Interviewer: The target is ribosome maturation factor RimM from Ferroacidibacillus organovorans: MIAVGLIHGTHGLNGELKVESRTDFPDLRFVPGSRLFLLKKNIQDEGLAIPVVVEAASVYKRGYLLSFVGYRSITAVETWQGGTLKVPESEMPKLPEGEYYIRDLLECHVYDEMDNRIGVVTNVLTPGANDVYEVKADDGKLLLIPAIKECILSVEPDKKRMTIHVMPGLFDES

The starting binder is this nanobody, with both chains numbered sequentially: QVQLQESGGGLVQAGGSLRLSCAASGSISSSNLVGWYRQAPGKQREFVAISRRGATSSAGSVKGRFTISRDNAKNTVYLQMNSLEPEDTAVYYCNVNIDKVDYWGQGTQVTVSA

Backbone model:
């Protein structure tokens, strides 16, 4: 299961919870009728997750206020503080070709066209023009790889593998 | 809110040089991603050069000719453009990413004549 929200605490007396988004699709996840799973703080067994259905959702400060069908008092939800809202991976939206979830890019092993290992993706920066993948090279240097067609040849998220074209200028130092 | 102001564009003959400057109204640090992008008429905006934490990367079409640099004391990002070609003709935009927010300049026109 994939985390989509972190519960920071309760709000009011009627079962509302303050939720920080952990998803690129909050408008899909934090709407009435959305089916989520709640995993209480410090519970690692996902089989113990509580299935919940969003009853109401609204924007609150830098996050969301959520309430859940059947959980309408602070007493019903107060032990959920610090818990995580999750969804099955099968319920993740399918992305257009060439777009990837950040979690699928992180820790990808990066190779050139000749199958030489370059390093591991450690950060994804999302400026408005194109994403930039930061790679810790095997020699310890920081590399910046623009997510453009010239540079990114393939990404295989299931294998945590990325293949790039090492174009002139890609690894120049200034 | 950070405002970016580009300068240094203009008309130049092929083989010439220009230096673009991008002055930021607020502090930028080495941990902020900075970059230059360009858009030619009828084309999509394309990557030119980026820098973060001392690392740089440039597009293959400008390798060896363009160099991104920065002066954090002046809150300024530079693009040194050498050996200019007519296909470098475009509006050049400065970009700074701070706390996942993109800031863009208004753009400066670079025109390279044959």
């Amino acid at each position: 299961m994939i985390a989509v929200g972190l519960i920071h605490g309760t709000h009011g007396l009627n079962g509302e919870l303050k939720v920080e988004s952990r998803t690129d699709f909050p408008d899909l996840r934090f709407v009435p009728g959305s089916r989520l799973f709640l995993l209480k703080k410090n519970i690692q067994d996902e089989g113990l997750a509580i299935p919940v259905v969003v009853e109401a959702a609204s924007v609150y400060k830098r996050g969301y206020l959520l309430s859940f069908v059947g959980y309408r008092s602070i007493t019903a939800v107060e032990t959920w503080q610090g818990g995580t809202l999750k969804v099955p991976e099968s319920e993740m939206p399918k992305l257009p070709e060439g777009e990837y979830y950040i979690r699928d890019l992180l820790e990808c092993h990066v190779y050139d066209e000749m199958d030489n290992r370059i390093g591991v993706v450690t950060n994804v920066l999302t400026p408005g023009a194109n994403d930039v993948y930061e790679v810790k090279a095997d020699d310890g240097k920081l590399l910046l790889i623009p997510a453009i067609k010239e540079c990114i040849l393939s990404v295989e998220p299931d294998k945590k593998r990325m293949t790039i074209h090492v174009m002139p200028g890609l690894f120049d130092e200034s | 809110q950070v405002q970016l102001q580009e300068s240094g564009g203009g008309l130049v003959q092929a083989g010439g040089s220009l230096r673009l400057s991008c002055a930021a109204s607020g502090s930028i640090s080495s941990s902020n991603l900075v970059g230059w992008y360009r858009q030619a008429p009828g084309k999509q905006r394309e990557f030119v050069a980026i820098s973060r934490r001392g690392a740089t990367s440039s597009a293959g079409s400008v390798k060896g000719r363009f160099t991104i640099s920065r002066d954090n004391a002046k809150n300024t990002v530079y693009l040194q453009m050498n050996s200019l070609e007519p296909e470098d003709t475009a509006v050049y935009y400065c970009n700074v990413n701070i706390d996942k927010v993109d800031y863009w300049g208004q753009g400066t026109q670079v025109t390279v004549s044959a």

Designer: All structures and outcomes here come from computed models of the interface, not from measurements.

Interviewer: The first round makes S58->Q and D102->N in the binder. S58 pairs backbones with target G169, while D102 touches target P127 and hydrogen-bonds to the G128 backbone. What happens?

Designer: Predicted affinity is about the same, so neither is kept. Q58 retains the backbone pairing, and N102 bonds to the backbone of target T126 and P127, perhaps an even trade.

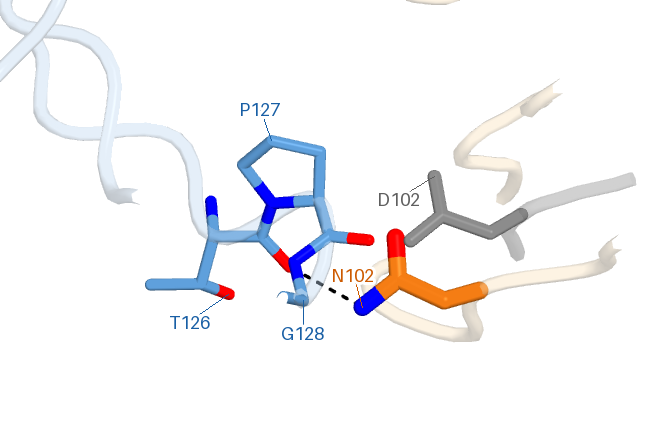
D102->N beside target T126, P127 and G128, with the old side chain gray, the new one orange and target residues blue. The close-ups each come from a single predicted structure, whose polar contacts are dashed; the text goes by what most predictions agree on, which may be fewer bonds.

Interviewer: And N97->R in CDR3, where the asparagine only grazes target T126 and P127?

Designer: Predicted affinity decreases. R97 contacts target T126 and bonds to its backbone, so the contacts don't explain the loss.

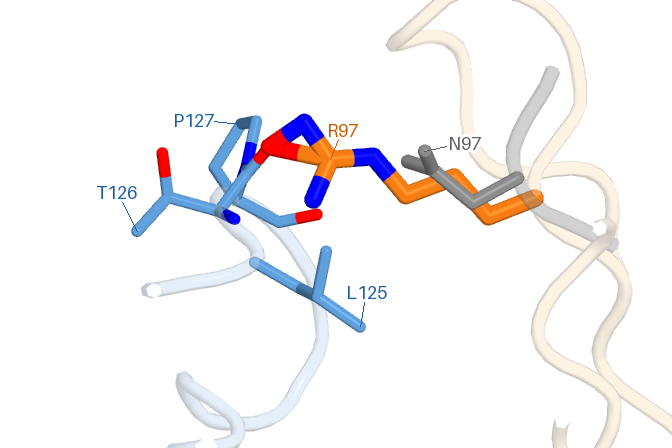
N97->R with target L125, T126 and P127.

Interviewer: Next come R52->Y and D102->Q. R52 in CDR2 touches target L144 and forms a salt bridge with E134; D102 meets target P127 and G128.

Designer: The pair decreases predicted affinity. Q102 keeps the backbone bond, and Y52 lies against target L125, E134 and L144. Losing the charge at 52 may matter, although binder R53 takes over the salt bridge and neither substitution is isolated.

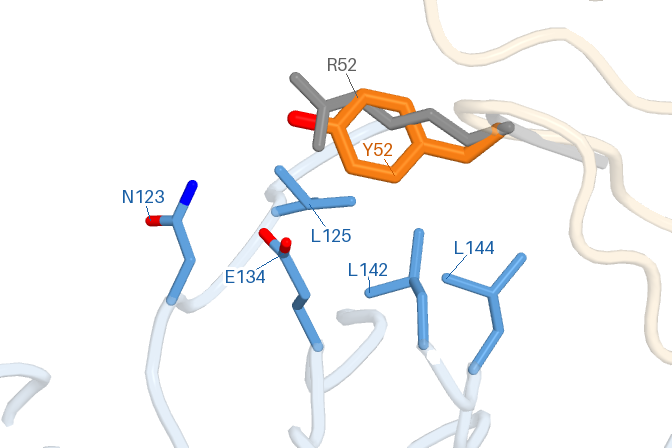
R52->Y near target L125, E134 and L144.

Interviewer: What about I50->F? The isoleucine rests against target V132 and L144.

Designer: Predicted affinity goes down. F50 keeps target V132 but trades L144 for P146, suggesting that the ring fits this hydrophobic patch less well than a branched chain.

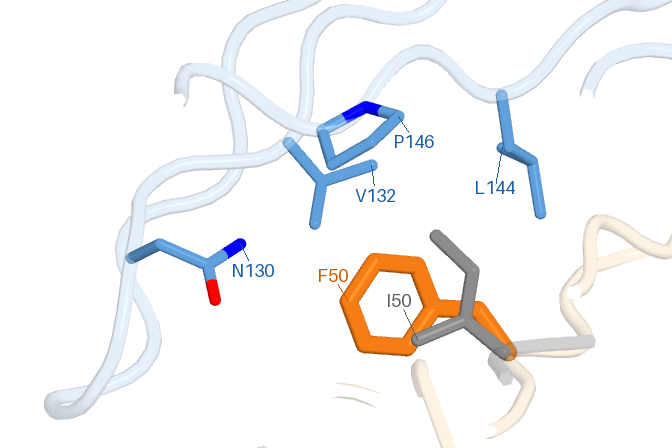
I50->F among target V132, L144 and P146.

Interviewer: Now R52->K with S57->V. R52 pairs with target E134, and S57 touches target L144 and L170, hydrogen-bonding to both backbones.

Designer: Together they decrease predicted affinity. K52 preserves the salt bridge. V57 touches target L144 and P146 but makes neither hydrogen bond, and binder K63 loses target G169. The missing hydroxyl is a plausible cause, though lysine may contribute.

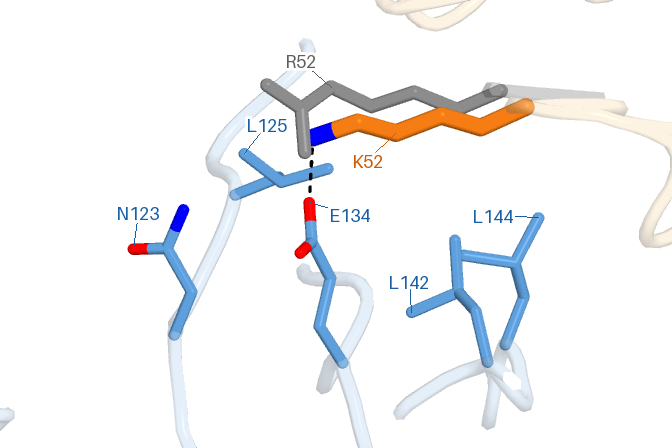
R52->K near target E134, L142 and L144.

Interviewer: How does S57->T fare, at that same contact with target L144 and L170?

Designer: Predicted affinity holds steady, and the starting design remains the running best. T57 keeps the bond to target L144 and adds contact with P146, which may offset the lost bond to L170.

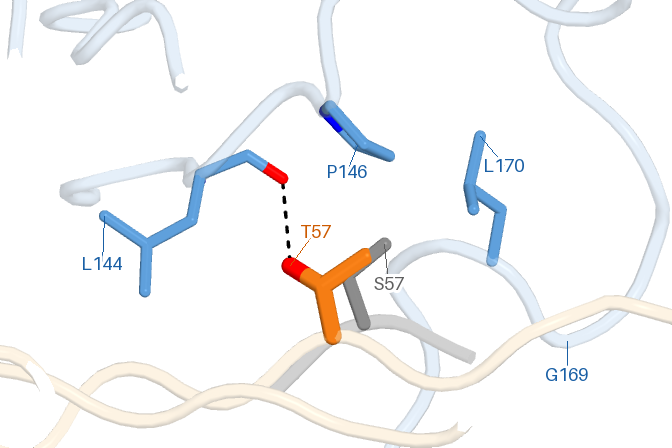
S57->T with target L144, P146, G169 and L170.

Interviewer: And D102->S, replacing the aspartate that touches target P127 and bonds to G128?

Designer: Predicted affinity increases, making this the running best. S102 bonds to the target P127 backbone, as does binder W104. Binder N97 settles against that proline, and binder K63 gains a salt bridge with target D172. The smaller side chain may allow the interface to adjust.

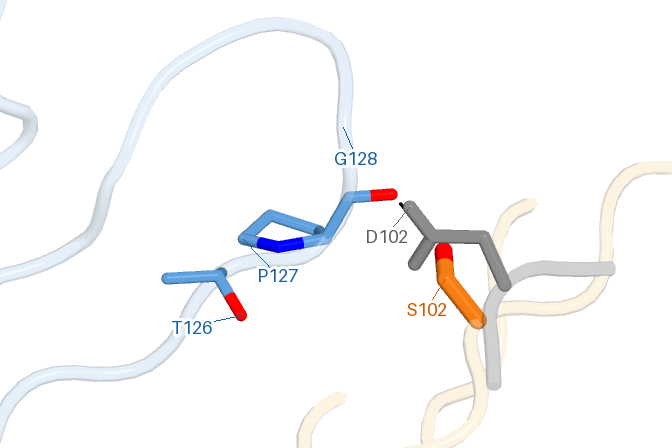
D102->S beside target T126, P127 and G128.

Interviewer: Next are L33->W and T56->N. L33 in CDR1 contacts target L125, P127 and V132; T56 bonds to the target D172 backbone and touches S174.

Designer: Predicted affinity decreases sharply. W33 retains only target L125, N56 hardly reaches the target, and binder R52, K63 and N97 lose contacts too. Tryptophan may be too bulky here, but the lost bonds at 56 could also matter.

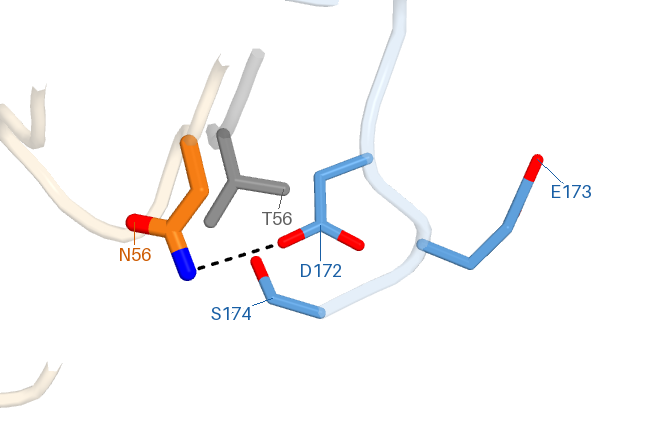
T56->N near target D172, E173 and S174.

Interviewer: What of A59->G with N97->W? A59 just brushes target M167 and P168, and N97 now rests on target P127.

Designer: This increases predicted affinity, and both join S102 in the running best. W97 spreads across target L125, T126 and P127, while G59 stays peripheral. Binder Y37 gains a hydrogen bond to target N130, and binder W104 loses its bond. The broad ring covering a largely nonpolar surface is a likely reason, though glycine's flexibility could help.

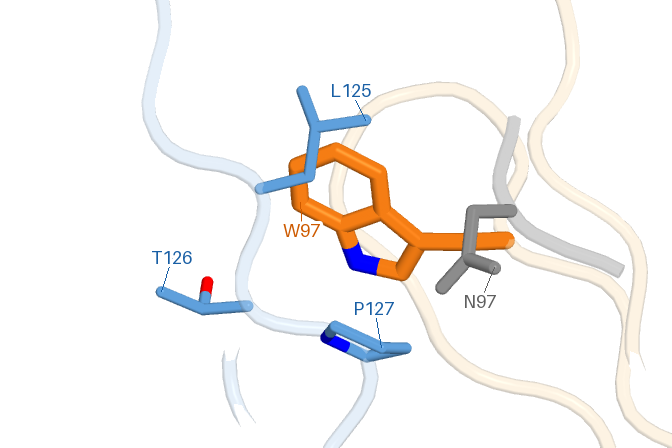
N97->W with target L125, T126 and P127.

Interviewer: And G54->D, where the glycine scarcely meets target S174?

Designer: There is little change in predicted affinity, so glycine stays. D54 makes a backbone hydrogen bond with target S174, but a bond at the chain's end may be worth little.

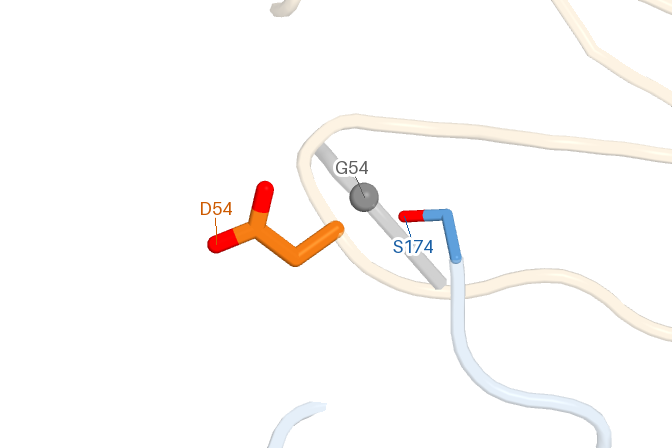
G54->D beside target S174.

Interviewer: Now L33->K and I50->Y. L33 sits against target L125, P127 and V132, and I50 against target V132 and L144.

Designer: The decrease in predicted affinity is large. The binder has no reliable modelled placement, so its new contacts are unknown. A charge and a bulky polar ring probably suit this hydrophobic patch poorly, but their effects can't be separated.

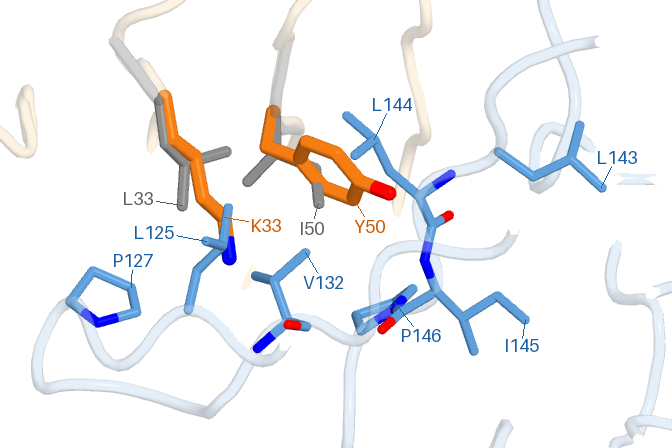
L33->K and I50->Y laid onto the earlier design's pose, near target L125, P127, V132 and L144.

Interviewer: What does N95->G do? The asparagine has only a glancing contact with target P127.

Designer: It leaves predicted affinity about level and isn't kept. G95 has no stable contact, and binder L33 loses target V132. The asparagine seems to contribute little.

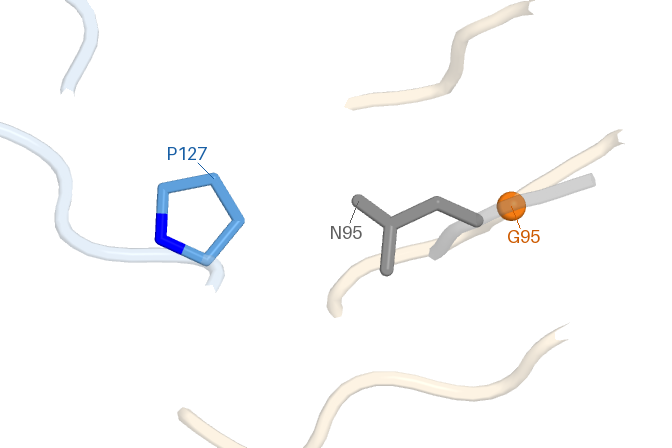
N95->G near target P127.

Interviewer: Then S57->R with S58->R? S57 bonds to the backbone of target L144 and L170, and S58 to that of target G169.

Designer: Predicted affinity decreases. R57 touches target L144, P146, L170 and F171 without serine's hydrogen bonds. R58 shifts its backbone pairing to target L170 and forms a salt bridge with E173, while binder Y37 loses its bond to target N130. The new contacts apparently don't repay the disturbed bonding.

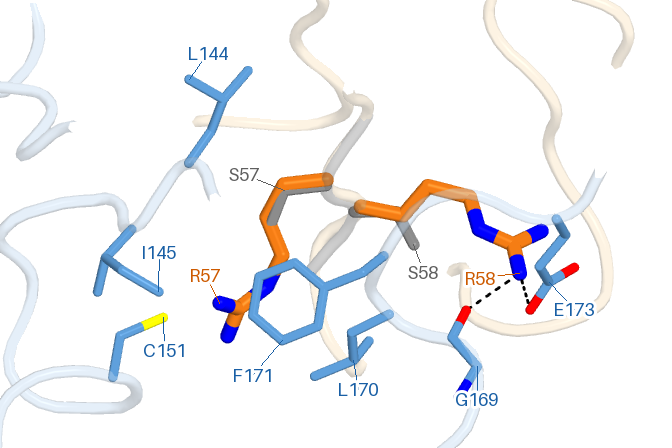
S57->R and S58->R with target L144, G169, L170, F171 and E173.

Interviewer: How about S102->Y? The serine touches target P127 and bonds to its backbone.

Designer: That lowers predicted affinity. Y102 lies against target P127 and G128 without a backbone bond, which may explain the loss despite added contacts from binder R52 and T56.

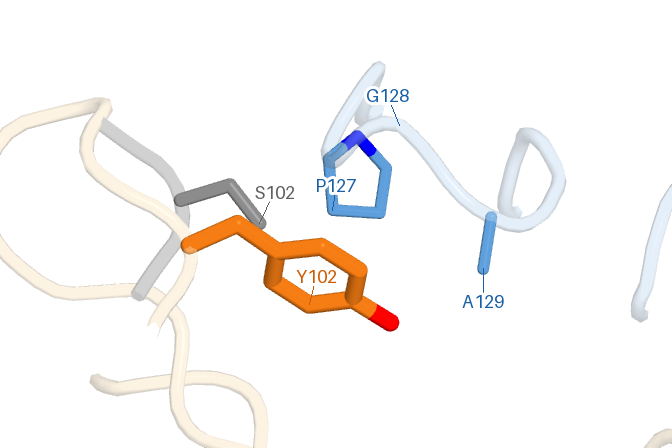
S102->Y beside target P127, G128 and A129.

Interviewer: And S102->D, replacing that same serine at target P127?

Designer: Predicted affinity increases, and this becomes the running best. D102 again touches target P127 and bonds to the G128 backbone. Serine is favored before G59 and W97 arrive and aspartate afterward, so the preference appears to depend on context. The contacts alone don't explain the reversal.

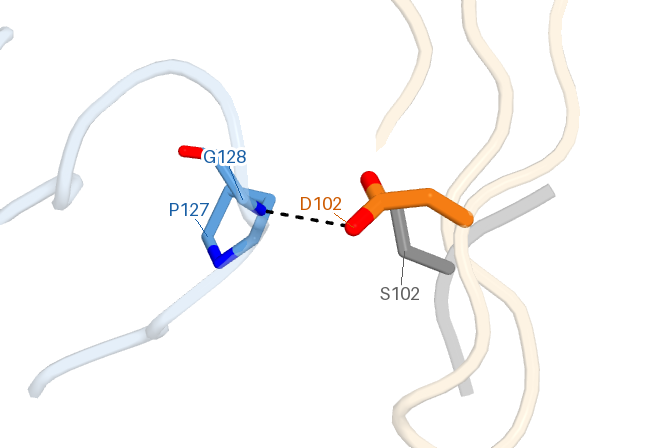
S102->D beside target P127 and G128.

Interviewer: Which design is best overall?

Designer: It differs from the start only by A59->G and N97->W, with far higher predicted affinity and a confidently modelled interface: QVQLQESGGGLVQAGGSLRLSCAASGSISSSNLVGWYRQAPGKQREFVAISRRGATSSGGSVKGRFTISRDNAKNTVYLQMNSLEPEDTAVYYCNVWIDKVDYWGQGTQVTVSA

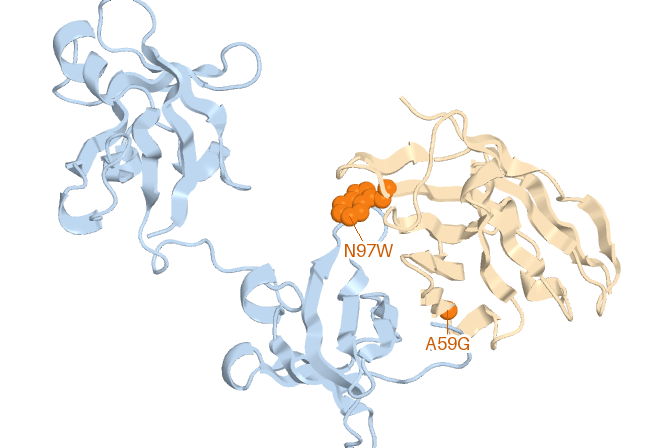
The whole final complex, with the target pale blue, the binder pale orange and the changes A59->G and N97->W as orange spheres.

Interviewer: So what does this target want from a binder?

Designer: The predictions favor medium-sized aliphatic side chains at binder 33 and 50, against target L125, P127, V132 and L144. They favor tryptophan at 97 across target L125 to P127, though it is seen only together with G59. Binder R52 supplies a salt bridge to target E134, and the unvaried framework residues Y37, F47 and W104 cover target A129, N130, P146 and I148.

The target's exposed backbone also needs partners: a small hydroxyl side chain at binder 57, backbone pairing at 58, and a short hydrogen-bonding residue at 102, preferably aspartate alongside G59 and W97.

The predictions argue against aromatic rings at 50, arginine at 97 and tyrosine at 102. With less certainty, because those substitutions come in pairs, they also disfavor bulk or charge at 33, replacing R52, and giving up the hydroxyl at 57.